Engineer: The target is a DUF721 domain-containing protein from a Saprospiraceae bacterium: MSKLFSSNEKTFKELMSELVKAPGIRRQYLKVVMKTTWEEEMGPLVVKYTKRLTINKGTLTVSVSSAPLRQELMFNKVKIIEMMNKAFGEELVKEVVIA

The starting antibody Fv, numbered sequentially along each chain: VH: DVQLQESGPSLVKPSQTLSLTCSVTGDSISSGKVSWIRKFPGNRLEYMGYVSSSGFSRYNPSLKSRISITRDTSKNQYYLDLNSVTTEDTATYYCANRFLDYWGQGTLVTVSA VL: DIVLTQSPATLSVTPGNSVSLSCRASQSVFDELHWYQQKSHESPRLLIKAADELVSGIPSRFSGSGSGTDFTLSINSVETEDFGMYFCQQQLIFSMTFGGGTKLEIK

Analyst: All structures and binding effects here are computed from modelled interfaces, not measured.

Engineer: What happens with VH S28N and VL L92G?

Analyst: The pair is predicted to be deleterious. VH position 28 in CDR-H1 makes no steady contact either way. VL Leu92 in CDR-L3 rests against target Glu72, which glycine only grazes. VL Gln27 also loses its hydrogen bond to that glutamate, though new bonds form elsewhere. Losing the leucine's bulk and loosening the loop may be the cost.

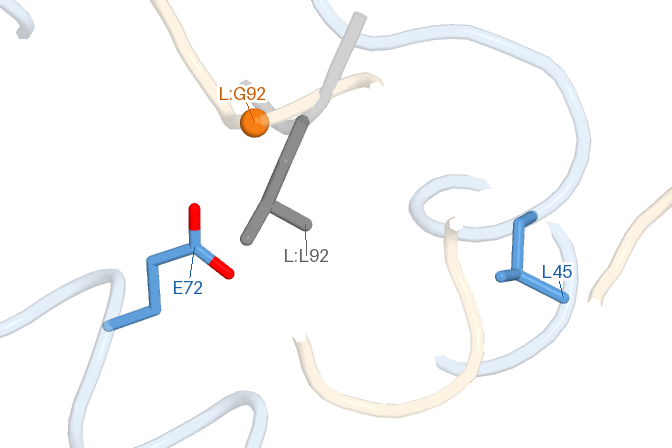
VL L92G near target Leu45 and Glu72, with the old side chain gray, the new one orange and target residues blue. In every panel, a dashed line is a polar contact in that particular model; only those that persist from model to model count as bonds in the text.

Engineer: And VH S31R with VH F99R?

Analyst: The modelled interaction gets stronger, so this candidate becomes the incumbent. VH Phe99 in CDR-H3 lay against target Gly43, while neither new arginine holds a steady contact. The contacts don't explain the gain, though added positive charge may suit the target's Glu40 and Glu41.

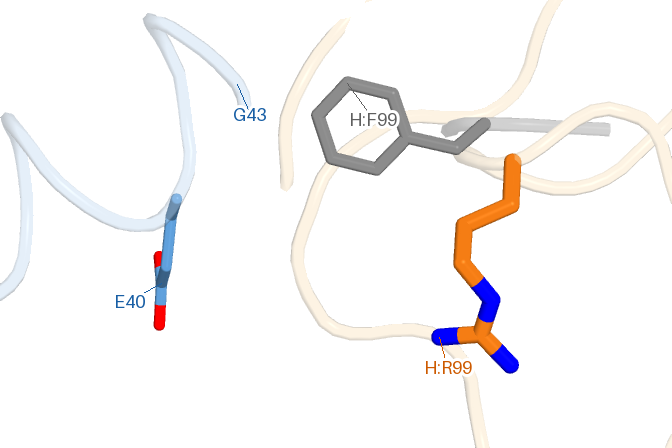
VH F99R with target Glu40 and Gly43.

Engineer: What about VH S54N and VL L92D on that incumbent?

Analyst: They are predicted to destabilize the complex severely. VH Ser54 in CDR-H2 touched target Ala87, and VL Leu92 touched target Glu72. The candidate has no reliable placement, so its contacts are unknown, but an aspartate beside that glutamate could be repelled.

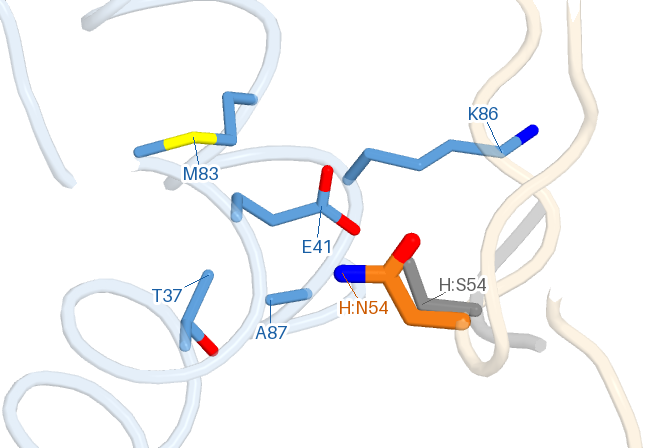
VH S54N laid onto the earlier design's pose, with target Thr37, Glu41, Met83, Lys86 and Ala87.

Engineer: How do VH F56W and VL F94A fare?

Analyst: The modelled interaction gets much weaker, and the binding arrangement is uncertain. VH Phe56 in CDR-H2 covers target Glu82, Met83 and Lys86. VL Phe94 in CDR-L3 sits among target Met42, Asn76, Lys79, Ile80 and Met83. Alanine would leave that largely hydrophobic site unfilled, and tryptophan might crowd the other.

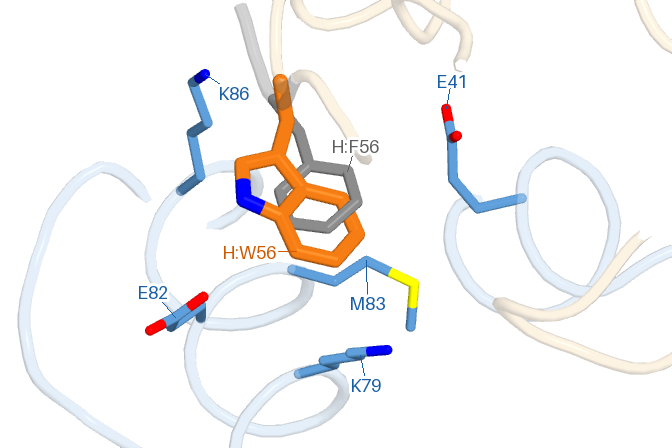
VH F56W with target Glu41, Lys79, Glu82, Met83 and Lys86.

Engineer: Suppose we take VH S54W with VL E32D.

Analyst: That is predicted to be neutral, so the incumbent stays. VH Trp54 keeps the contact with target Ala87, reaches Val33 and Thr36, and hydrogen-bonds to Thr37. In CDR-L1, the shorter VL Asp32 still touches target Leu45 but loses the glutamate's bond to its backbone. Gain and loss may cancel.

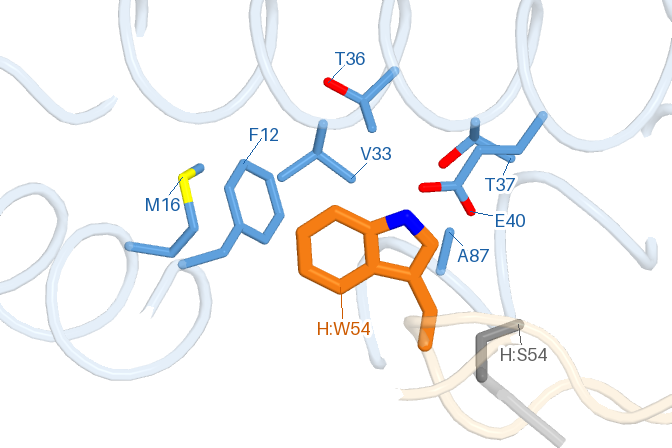
VH S54W with target Val33, Thr36, Thr37 and Ala87 among the residues drawn.

Engineer: What do VL I93V and VL F94W do?

Analyst: Together they are predicted to be strongly deleterious. VL Ile93 spans target Glu72, Leu73 and Asn76, whereas valine retains only Glu72. VL Trp94 keeps the phenylalanine's partners and adds a bond to the backbone of target Glu41. However, VH Phe56 leaves target Lys86 and VL Glu32 loses its backbone bond. The larger ring may disturb the fit while valine underfills its site.

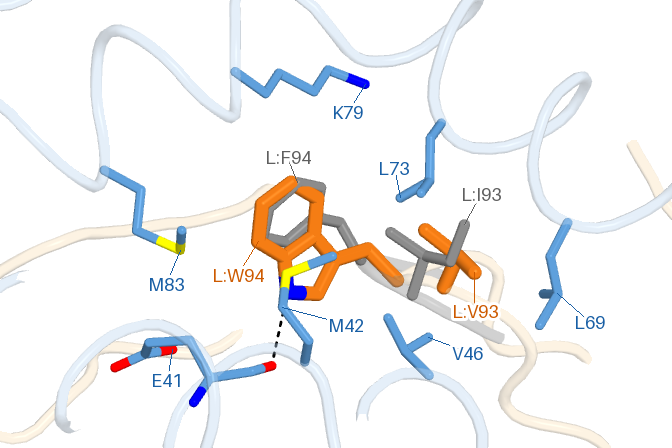
VL F94W and I93V with target Glu41, Met42, Leu73, Lys79 and Met83 among the residues drawn.

Engineer: And VL L92M with VL F94Y?

Analyst: Predicted binding falls sharply, with no dependable model of the contacts. Methionine is more flexible than the leucine beside target Glu72. Tyrosine adds a hydroxyl where the phenylalanine meets target Met42, Ile80 and Met83, and burying it without a partner could be costly.

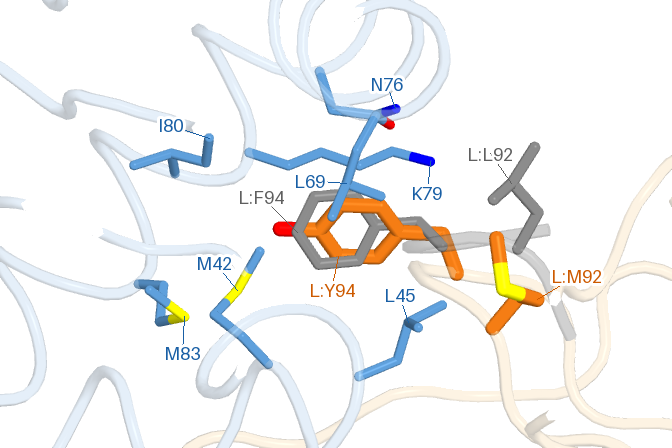
VL F94Y and L92M with target Met42, Leu45, Leu69, Asn76, Lys79, Ile80 and Met83.

Engineer: What if VL F94Y comes with VH S52E instead?

Analyst: This is predicted to destabilize the complex greatly, and the placement is again unresolved. In the incumbent, VH Ser52 in CDR-H2 hydrogen-bonds to target Glu41, so glutamate would bring like charges together. The tyrosine is common to this candidate and the previous one, which makes it suspect, but it never appears alone.

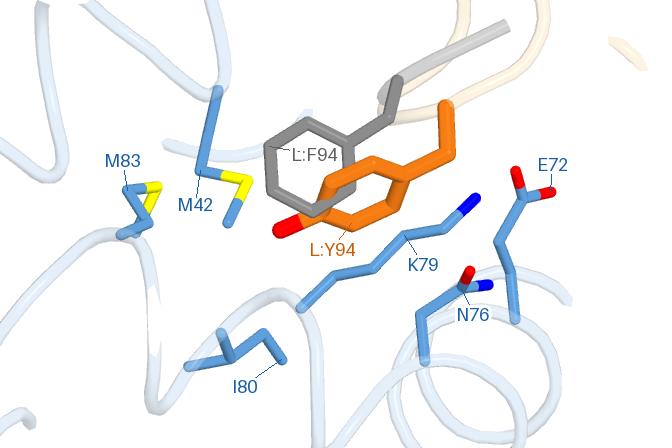
VL F94Y with target Met42, Glu72, Asn76, Lys79, Ile80 and Met83.

Engineer: How about VL I93K and VL F94E?

Analyst: The modelled interaction becomes far weaker, and no trustworthy arrangement emerges. Target Glu72 and Lys79 might look like partners for these charges. But the original side chains also cover target Leu73, Met42, Ile80 and Met83, where charged groups would probably shed water for little return.

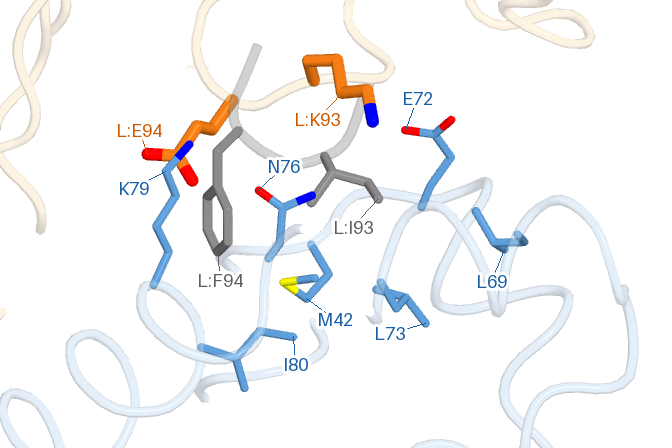
VL F94E and I93K laid onto the earlier design's pose, with target Met42, Glu72, Leu73, Lys79 and Ile80 among the residues drawn.

Engineer: Where do VH S52L and VL D31N leave us?

Analyst: Predicted binding is essentially unchanged, and neither is carried forward. VH Leu52 trades the serine's hydrogen bond for nonpolar contact with target Glu41. VL position 31 only brushes target Leu45 with either side chain. The serine's bond therefore looks dispensable.

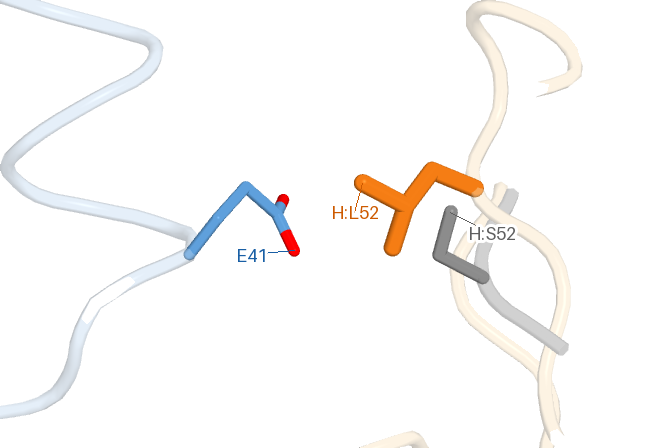
VH S52L with target Glu41.

Engineer: And VH S52N with VL F30K?

Analyst: That combination is predicted to be highly deleterious. VH Asn52 preserves the bond to target Glu41 and also leans against it. VL Phe30 in CDR-L1 covers target Leu45, Pro68, Leu69 and Glu72, while lysine meets only Leu45 and Tyr49. Losing a broad ring over this mostly nonpolar patch is the likelier cause.

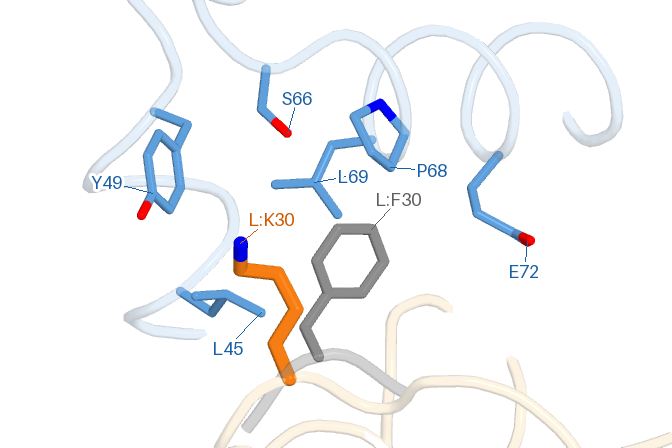
VL F30K with target Leu45, Tyr49, Ser66, Pro68, Leu69 and Glu72.

Engineer: What comes of VH R31N and VL F30V?

Analyst: The modelled interaction gets weaker. VH position 31 has no steady contact either way, though it loses a charge. VL Val30 touches target Tyr49 and Pro68 but gives up Leu45, Leu69 and Glu72. The binder shifts, gaining bonds to target Glu40 but losing the VH Phe56 contact with target Lys86 and the VL Glu32 backbone bond. Valine seems too small for the patch despite being hydrophobic.

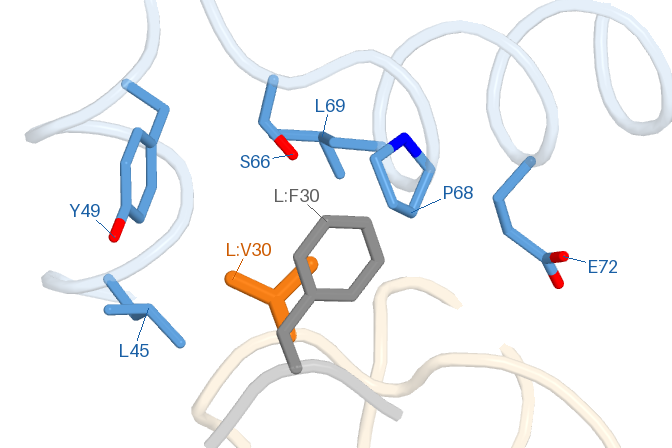
VL F30V with target Leu45, Tyr49, Ser66, Pro68, Leu69 and Glu72.

Engineer: What about VH G32S and VH S54D?

Analyst: They are predicted to be neutral, leaving the incumbent in place. VH position 32 stays without a steady partner. VH Asp54 keeps the contact with target Ala87 and forms a salt bridge with Lys13. VH Lys33 also pairs with target Glu41, while VH Ser52 loses its bond there. Such ion pairs may barely repay the water they displace.

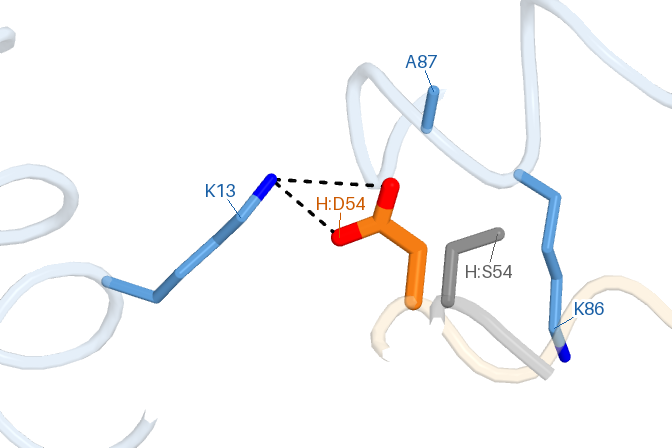
VH S54D with target Lys13, Lys86 and Ala87.

Engineer: Suppose VH S54W is paired with VL E32W.

Analyst: A large destabilization of the complex is predicted. VL Trp32 contacts target Leu45, Val46 and Leu69 but lacks the backbone bond. The binder moves: VH Trp54 meets target Val33 and Thr36 rather than Ala87, and CDR-H2 loses contacts with target Glu82 and Lys79. Since VH S54W with VL E32D was neutral, the VL tryptophan is implicated, probably through its bulk.

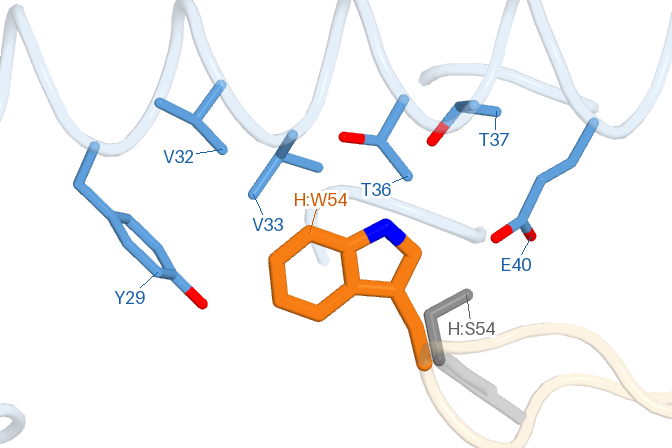
VH S54W with the old binder laid onto the new pose, and target Val33, Thr36, Thr37 and Glu40 among the residues drawn.

Engineer: How do VH K33Q and VH R58N compare?

Analyst: They are predicted to be beneficial, making this candidate the incumbent. VH Lys33 in CDR-H1 only skims target Glu41 by this stage, and glutamine is similarly light on Glu40 and Glu41. VH Arg58 in CDR-H2 pressed its positive charge near target Lys79, whereas asparagine hydrogen-bonds to that lysine. VH Ser53 also gains a bond to target Glu40. Relieving the repulsion is a plausible explanation, though neither replacement is isolated.

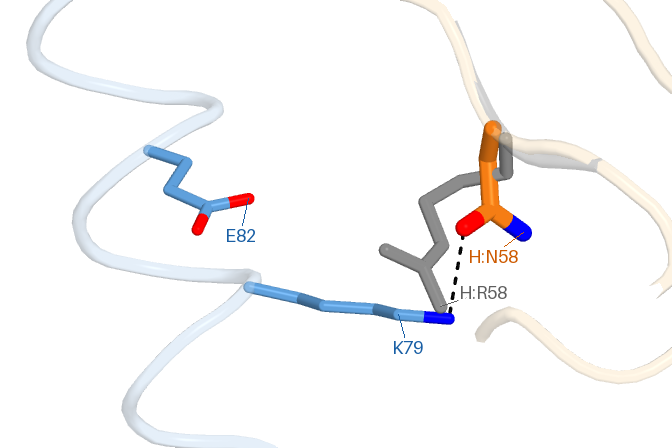
VH R58N with target Lys79 and Glu82.

Engineer: Which design is best overall?

Analyst: The one carrying VH S31R, K33Q, R58N and F99R, with VL unchanged. Its interface is modelled with confidence, and it is predicted to bind far better than the start: VH: DVQLQESGPSLVKPSQTLSLTCSVTGDSISRGQVSWIRKFPGNRLEYMGYVSSSGFSNYNPSLKSRISITRDTSKNQYYLDLNSVTTEDTATYYCANRRLDYWGQGTLVTVSA VL: DIVLTQSPATLSVTPGNSVSLSCRASQSVFDELHWYQQKSHESPRLLIKAADELVSGIPSRFSGSGSGTDFTLSINSVETEDFGMYFCQQQLIFSMTFGGGTKLEIK

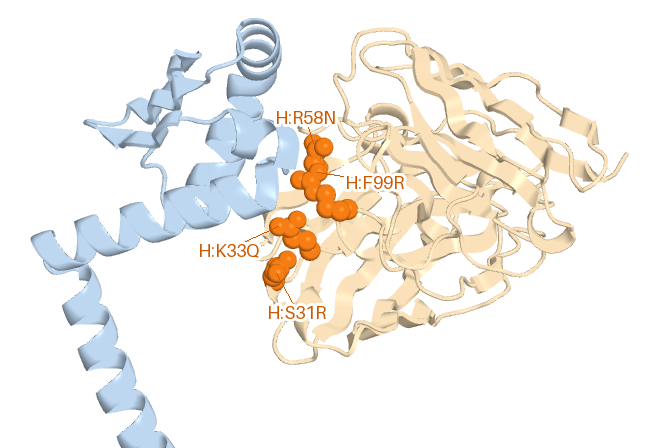
The whole final complex, with the target pale blue, the binder pale orange and side chains that differ from the start as orange spheres.

Engineer: So what does this target want from a binder?

Analyst: The predictions favor keeping well-fitted hydrophobic side chains against its helices. That means VL Phe94 at target Met42, Ile80 and Met83, VL Phe30 over target Leu45, Pro68 and Leu69, VL Leu92 and Ile93 around target Glu72, and VH Phe56 by target Met83 and Lys86.

They also favor hydrogen-bond donors around target Glu40 and Glu41. In the final model, VH Tyr50 and Ser52 bond to Glu41, VH Ser53 to Glu40, and VH Arg98 and Arg99 to the Glu41 backbone. Neutral, polar VH Asn58 suits target Lys79, while VH positions 52 and 54 appear to allow some variety.

They disfavor like charges facing target Glu41, Glu72 or Lys79, a bulky ring at VL position 32, and shrinking or charging the hydrophobic side chains. Every candidate altering VL Phe94 has much weaker predicted binding, even with another aromatic. Because all replacements come in pairs, these individual preferences remain inferences.